User: The target is a DUF3859 domain-containing protein from an unclassified Parabacteroides: MPKIAPVFSIKSYGLYTAWDRGSKDLPKIIKHTLDIPAELGVEFGFILSVKKGKGEILEYCIDHPPFCDEDGKVMPPFVGTYFVNSNDFEFFLGDTIWEPADDKRGTWTLVVSYKGKEVARKCFNIF

The starting binder is a nanobody: QVQLVESGGGLVQAGGSLRLSCAASGSISRIDTMGWYRQAPGKQRELVAAIYQDGIAIYADSVKGRFTISRDNAKNTVYLQMNSLKPGDTAVYYCNLNGRDKRSRYYYWGQGTQVTVSS

Predicted structure:
């Protein structure tokens, strides 16, 4: 029996309510937009719906403007993973604008991959 | 400012074991994910294992059943127990930390620790 492949869809994208990453609840969509104000505390990104993917591992990459860490080194793209723990799974991929807000201006490219293949992408402009 | 310090690498014979540790120094209010990646000469860095705040652990297929990741949240430390080591496990092993509080994003890589498995 062939294994049914997971189904991916972007449920929402843009500006979200402030999110406590320790909470089980996802942030709520405020506005669908790709244009994000460079203001401290602004939450942006997308919610990805994953069907029939229980037990699968997703990889993500957030490519961002070349802002620096405290030592003056340009920070690399943020990479990580999500574990899909149900067959009707949703997760938020995004960031919150942090100090200093100015160096966050520019293009942010958020990508999710599954087994080496891109399954979701959004490009945000932080202005 | 956070620094990640890996330890526990070295030279070991095939079939042997090593235990890597990675301690985060500095002030971090929350670590969402800690993980181990590895890079052999001429290859891309690849995921080895990751562990989430709730204790769920994931593993690359090539290490499943041989490696065990664990974390001590009180010490902000992640461990990788590597058993039944093979020459193909030879690589520089890197610790990675993803976390966030209200005011900061915590995204750090360690400097790496060499693991060499001789036949």
């Amino acid at each position: 029996m062939p294994k049914i492949a997971p189904v991916f869809s972007i449920k929402s994208y843009g500006l979200y309510t402030a999110w406590d990453r320790g909470s089980k609840d996802l942030p709520k969509i405020i506005k669908h937009t790709l244009d994000i104000p460079a203001e401290l505390g602004v939450e942006f990104g997308f919610i990805l719906s994953v069907k029939k993917g229980k037990g699968e591992i997703l990889e993500y990459c957030i490519d961002h403007p070349p802002f620096c860490d405290e030592d003056g080194k340009v920070m690399p793209p943020f990479v990580g993973t999500y574990f899909v723990n149900s067959n009707d799974f949703e997760f938020f991929l995004g960031d919150t604008i942090w100090e200093p807000a100015d160096d966050k201006r520019g293009t942010w490219t958020l990508v999710v991959s599954y087994k080496g293949k891109e399954v979701a992408r959004k490009c945000f402009n932080i202005f | 400012q956070v620094q990640l310090v890996e330890s526990g690498g070295g030279l070991v014979q095939a079939g042997g074991s090593l235990r890597l540790s990675c301690a985060a120094s500095g002030s971090i209010s929350r670590i969402d994910t800690m993980g181990w990646y590895r890079q052999a000469p001429g290859k891309q860095r690849e995921l080895v294992a990751a562990i989430y705040q709730d204790g769920i652990a994931i593993y690359a297929d090539s290490v499943k059943g041989r490696f065990t990741i664990s974390r001590d949240n009180a010490k902000n430390t992640v461990y990788l127990q590597m058993n039944s080591l093979k020459p193909g496990d030879t690589a520089v092993y890197y610790c990675n930390l993803n976390g966030r509080d209200k005011r900061s994003r915590y995204y750090y890589w360690g400097q790496g620790t060499q693991v060499t498995v001789s036949s």

Where do they meet?

Advisor: Mostly along the target's strands. Numbering each chain sequentially, the binder's CDR2 residues Y52, I56 and I58 gather around target F83, while framework L47 and W109 rest on target T81 and V79. CDR3 reaches target R21, Y60, F78 and D95. All structures and outcomes here come from computation, not from an assay.

User: Is A50P, in CDR2, bad news for binding?

Advisor: No, the prediction is about neutral. A50 only grazes target T81. Proline settles against target I57, but binder Y52 loses a hydrogen bond to the T81 backbone, so gain and loss may cancel. The starting sequence remains the working design.

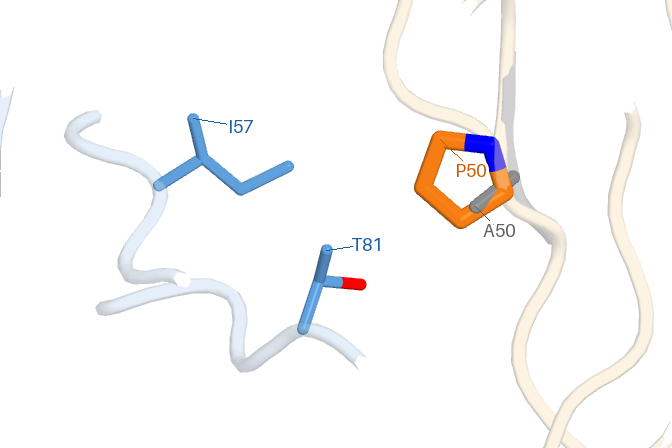
A50P near target I57 and T81, with the old side chain gray, the new one orange and target residues blue. Dashes in these pictures mark polar contacts in a single prediction; the text follows the consensus of the predictions, so the two can differ.

User: True or false: Y107E, in CDR3, would outperform the working design.

Advisor: False, it is predicted to do far worse. Y107 lies against target P76, F78 and V79 and hydrogen-bonds to the P77 and V79 backbone. The variant has no reliable pose, perhaps because a negative charge suits this nonpolar patch poorly.

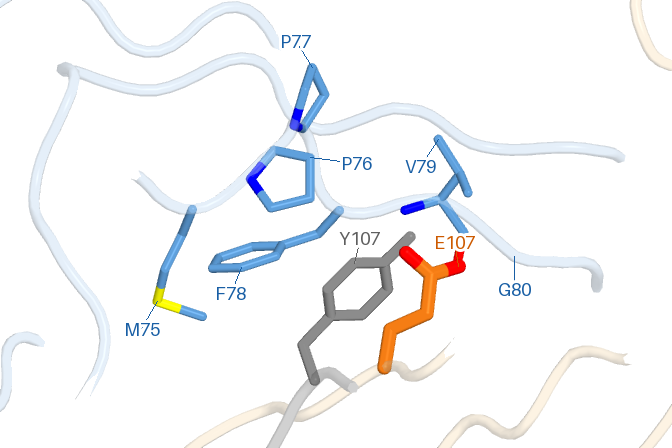
Y107E beside target P76, F78 and V79.

User: Suppose someone swaps in R30Y+N98L. Is that an upgrade?

Advisor: No, a large predicted downgrade. R30, in CDR1, just brushes target R21 and G22, while N98, in CDR3, hydrogen-bonds to target Y60. Leucine cannot make that bond, but with both changes together and no trustworthy pose, neither can be singled out.

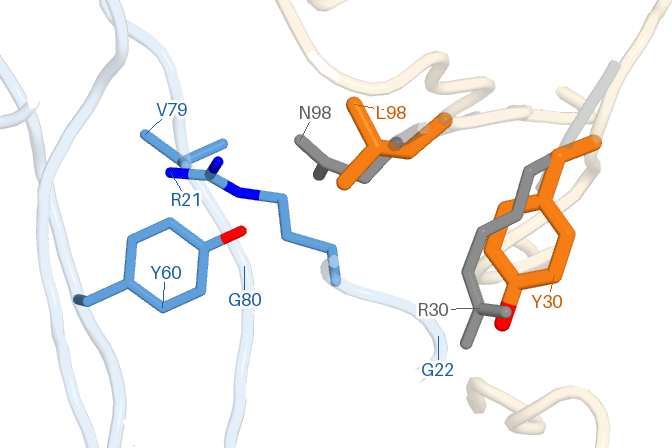
R30Y+N98L with target R21, G22 and Y60.

User: Does the nanobody bind better with I28V+S104R?

Advisor: Yes, it is predicted to, and this becomes the working design. CDR1 position 28 makes no lasting target contact with either residue. In CDR3, S104 hardly reaches target W98, whereas the longer arginine lies against it. Binder Y108 also gains a hydrogen bond to target E70. The new packing may help, though this step doesn't separate the changes.

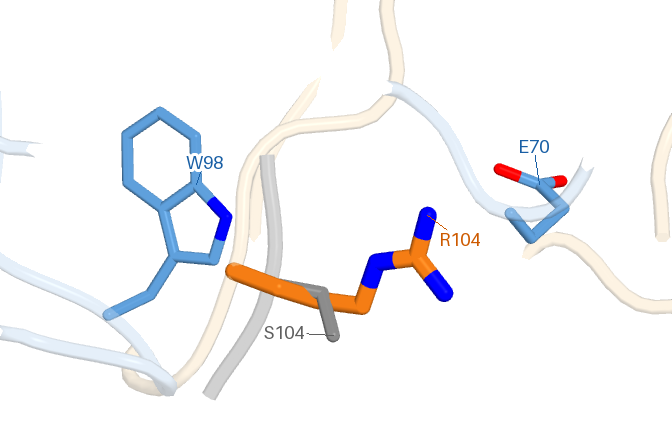
S104R with target W98 and E70.

User: Is R105H, in CDR3, bad news?

Advisor: Yes, predicted binding suffers. Histidine keeps arginine's packing on target F78 and W98, but the salt bridge to target D95 becomes a hydrogen bond. A shorter, mostly neutral side chain probably serves that acid less well, and a new bridge from binder R30 to target D20 doesn't make up for it.

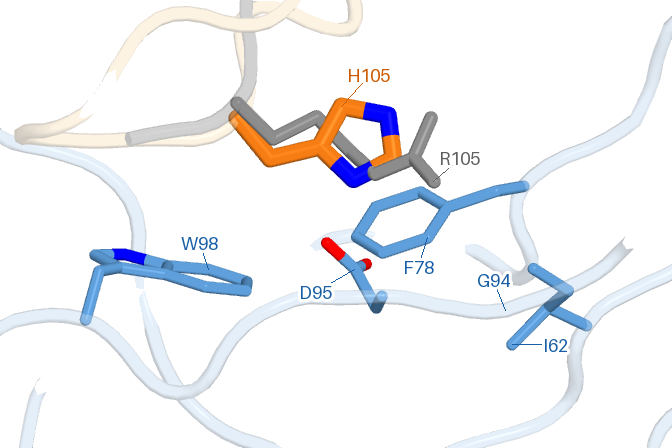
R105H among target F78, D95 and W98.

User: True or false: Y107Q would beat the working design.

Advisor: True, by a wide predicted margin, so it is carried forward. Glutamine gives up tyrosine's packing on target P76 and V79, but keeps the F78 contact and the V79 backbone hydrogen bond. Elsewhere, binder K102 pairs backbones with target R21, and L47 reaches target E59. Binder R100 escapes R21's like charge, though it loses a salt bridge to D95. A slimmer side chain may let CDR3 settle better, provided it lacks glutamate's charge.

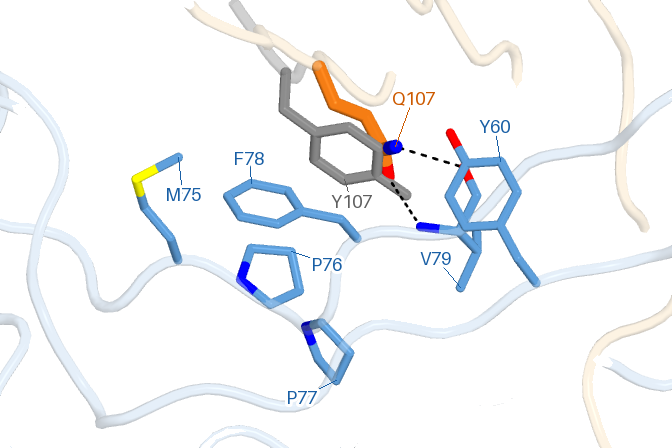
Y107Q beside target P76, F78 and V79.

User: Would N96S+R105K, both in CDR3, be an upgrade?

Advisor: No, a steep downgrade in the prediction, with no dependable pose. N96 only skims target V79. R105 now bridges to target D95, rests on F78 and hydrogen-bonds to Y60 and the G94 backbone. Lysine keeps the charge but lacks arginine's broad, branched tip. That could matter, although N96S may contribute too.

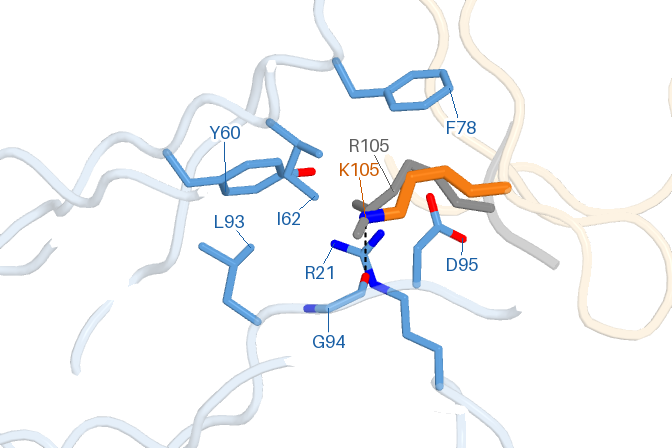
R105K with target Y60, F78, G94 and D95.

User: Is binding better with R105E?

Advisor: No, it is predicted to be much worse, and the pose is uncertain. Arginine sits near the like charge of target R21, which glutamate might relieve. But glutamate would also face D95, acid against acid, and cannot donate arginine's hydrogen bonds.

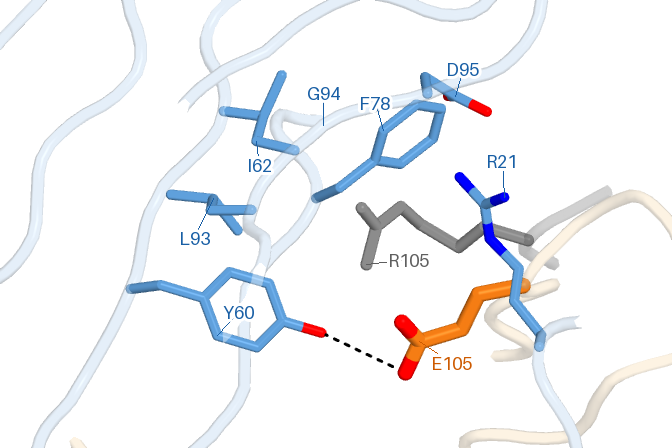
R105E with target R21, G94 and D95.

User: Is R103H, also in CDR3, bad news?

Advisor: Yes, modelled binding falls. R103 lies along target A18, W19 and G41, hydrogen-bonds to the G41 backbone and forms a salt bridge with E43. Histidine contacts only target T96, and binder N98 loses its bond to Y60. Reach and charge both seem to matter here.

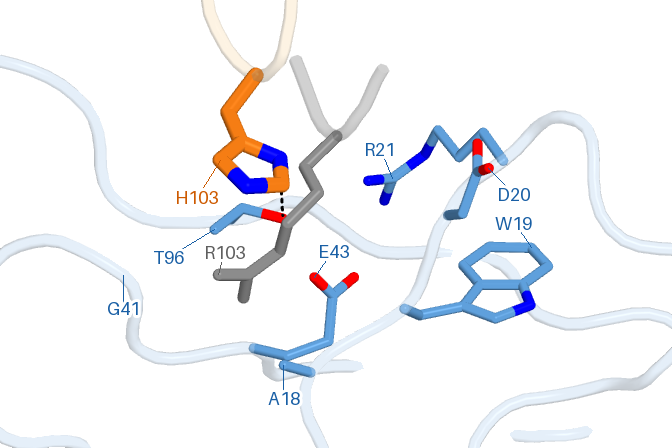
R103H among target W19, G41, E43 and T96.

User: True or false: R30I would outperform the working design.

Advisor: True, the prediction improves, and it joins the working design. Neither residue holds a steady target contact. Binder K102 gains packing on target D20, and R103 trades its W19 and G41 packing for a hydrogen bond to the W19 backbone. Any benefit looks indirect, and the contacts don't clearly explain it.

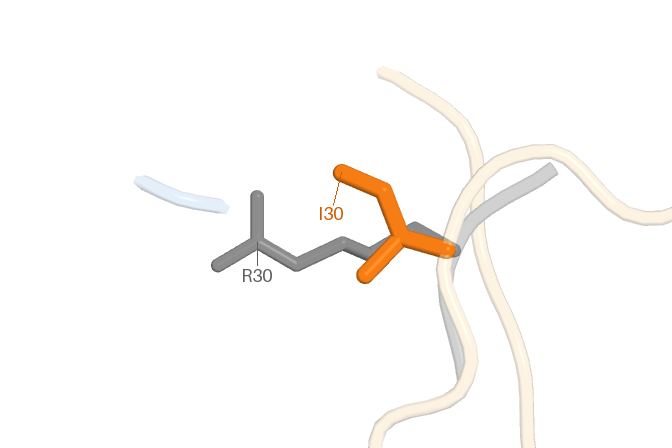
R30I, with no target residue close enough to draw.

User: Suppose R105H goes into this newer design. An upgrade?

Advisor: No, a large predicted downgrade. Histidine keeps only the packing on target F78, losing arginine's links to Y60, G94 and D95. Binder D61 also loses its salt bridge with target K115. The penalty may be greater than before because R105 now does more.

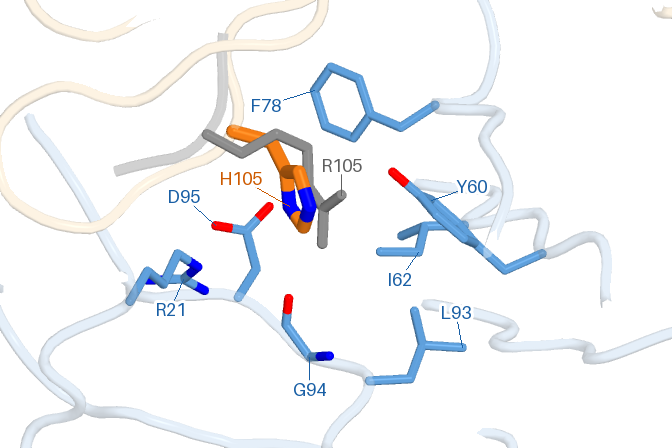
R105H with target Y60, F78, G94 and D95.

User: Does it bind better with N96G?

Advisor: No, worse, as modelled. Glycine drops asparagine's faint touch on target V79, and binder N98 switches its hydrogen bond from target Y60 to the V79 backbone. N96 may help hold the base of CDR3 in shape.

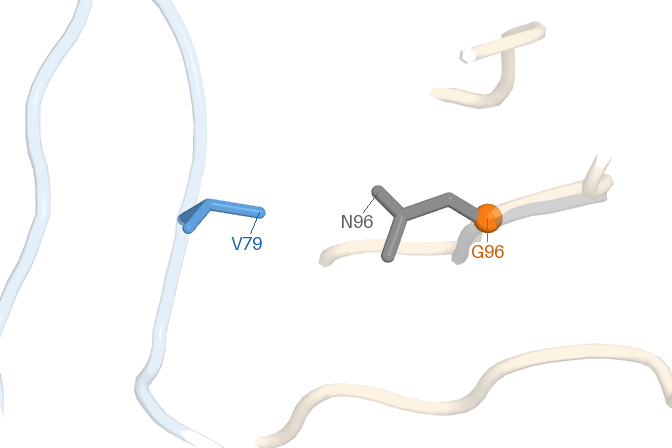
N96G near target V79.

User: Is R103Y bad news?

Advisor: Yes, expected binding drops. The binder's backbone still bonds to target R21 and T96, and the ring lies against W19 and D20. But the E43 salt bridge goes, along with hydrogen bonds to the W19 and G41 backbone. As with histidine, a ring seems a poor substitute for arginine's charged tip.

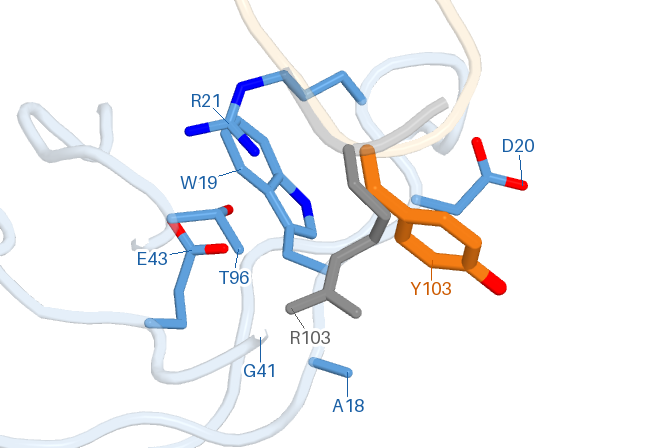
R103Y among target W19, D20, G41 and E43.

User: True or false: R104Y would do better than the working design.

Advisor: False, it is predicted to underperform. Tyrosine keeps arginine's contact with target W98 and adds T96, but neighboring R103 loses its bond to the target's W19 backbone. A flexible, positive side chain may suit this spot better than a rigid ring.

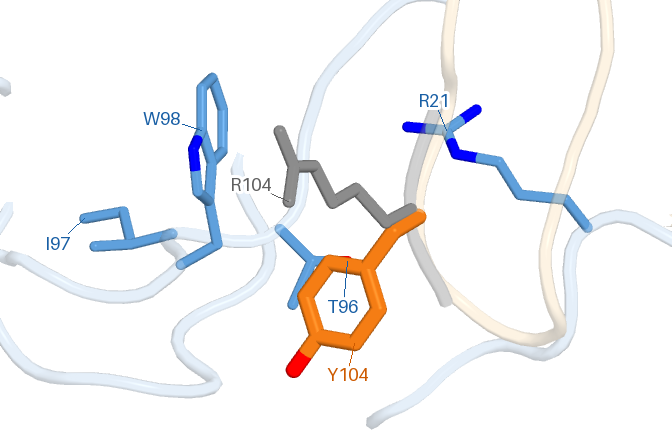
R104Y beside target T96 and W98.

User: Would K102Q+R105I be an upgrade?

Advisor: No, predicted binding falls sharply, and no convincing pose emerges. K102 rests on target D20 and pairs backbones with R21, and glutamine removes its charge. Isoleucine cannot supply R105's salt bridge or hydrogen bonds. That fits the earlier results at 105, though K102Q's share is unknown.

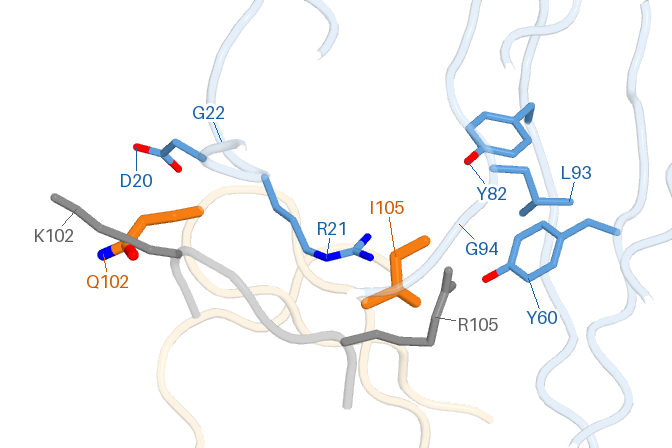
K102Q+R105I laid onto the earlier design's pose, near target D20, R21, Y60 and G94.

User: Does it bind better with R104K?

Advisor: No, about the same by prediction, so arginine stays. Lysine also lies against target W98. Binder R103 loses its bonds to target W19 and R21, while R100 and R105 gain some packing. Either long, positive side chain seems adequate.

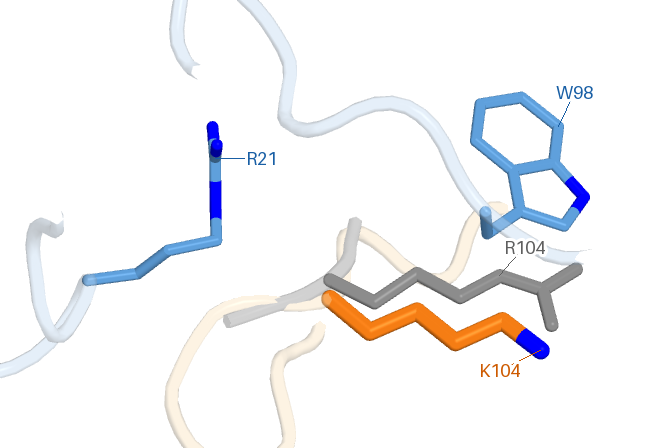
R104K with target W98 and R21.

User: Is Y52R+R104Q bad news?

Advisor: Yes, predicted binding suffers badly, leaving no reliable pose. Y52 rests on target F83 and hydrogen-bonds to T81 and the strand's backbone, a fit arginine may not reproduce. R104Q removes the charge beside target W98, so either change could be responsible.

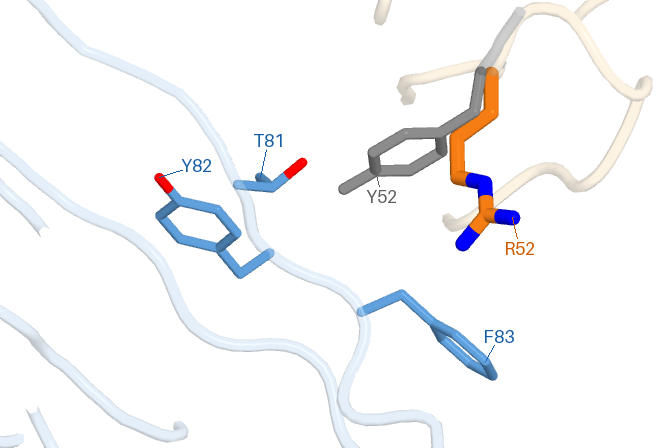
Y52R near target T81, Y82 and F83.

User: Which design comes out best?

Advisor: The one carrying I28V+R30I+S104R+Y107Q. It is predicted to bind far better than the start, with a confidently modelled interface.

Its sequence is: QVQLVESGGGLVQAGGSLRLSCAASGSVSIIDTMGWYRQAPGKQRELVAAIYQDGIAIYADSVKGRFTISRDNAKNTVYLQMNSLKPGDTAVYYCNLNGRDKRRRYQYWGQGTQVTVSS

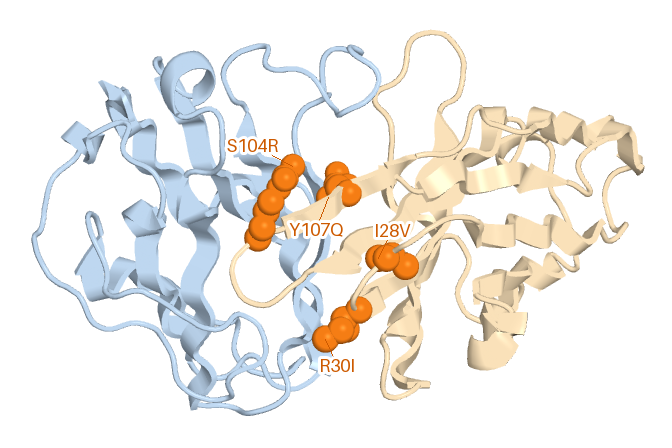
The final complex, with the target pale blue, the binder pale orange and side chains that differ from the start as orange spheres.

User: So what does this target want from a binder?

Advisor: The predictions favor arginine at binder 103 and 105, reaching target E43 and D95 and donating hydrogen bonds to nearby backbone. They favor neutral glutamine at 107 beside target F78, and arginine or lysine at 104 against target W98. Away from direct contact, isoleucine is preferred to arginine at 30, and asparagine to glycine at 96.

Binder Y52, I56 and I58 cover target F83, and N98 bonds to target Y60, although no step tests those residues alone. The clearest things to avoid are acids at 105 or 107, histidine at 103 or 105, and tyrosine at 103 or 104.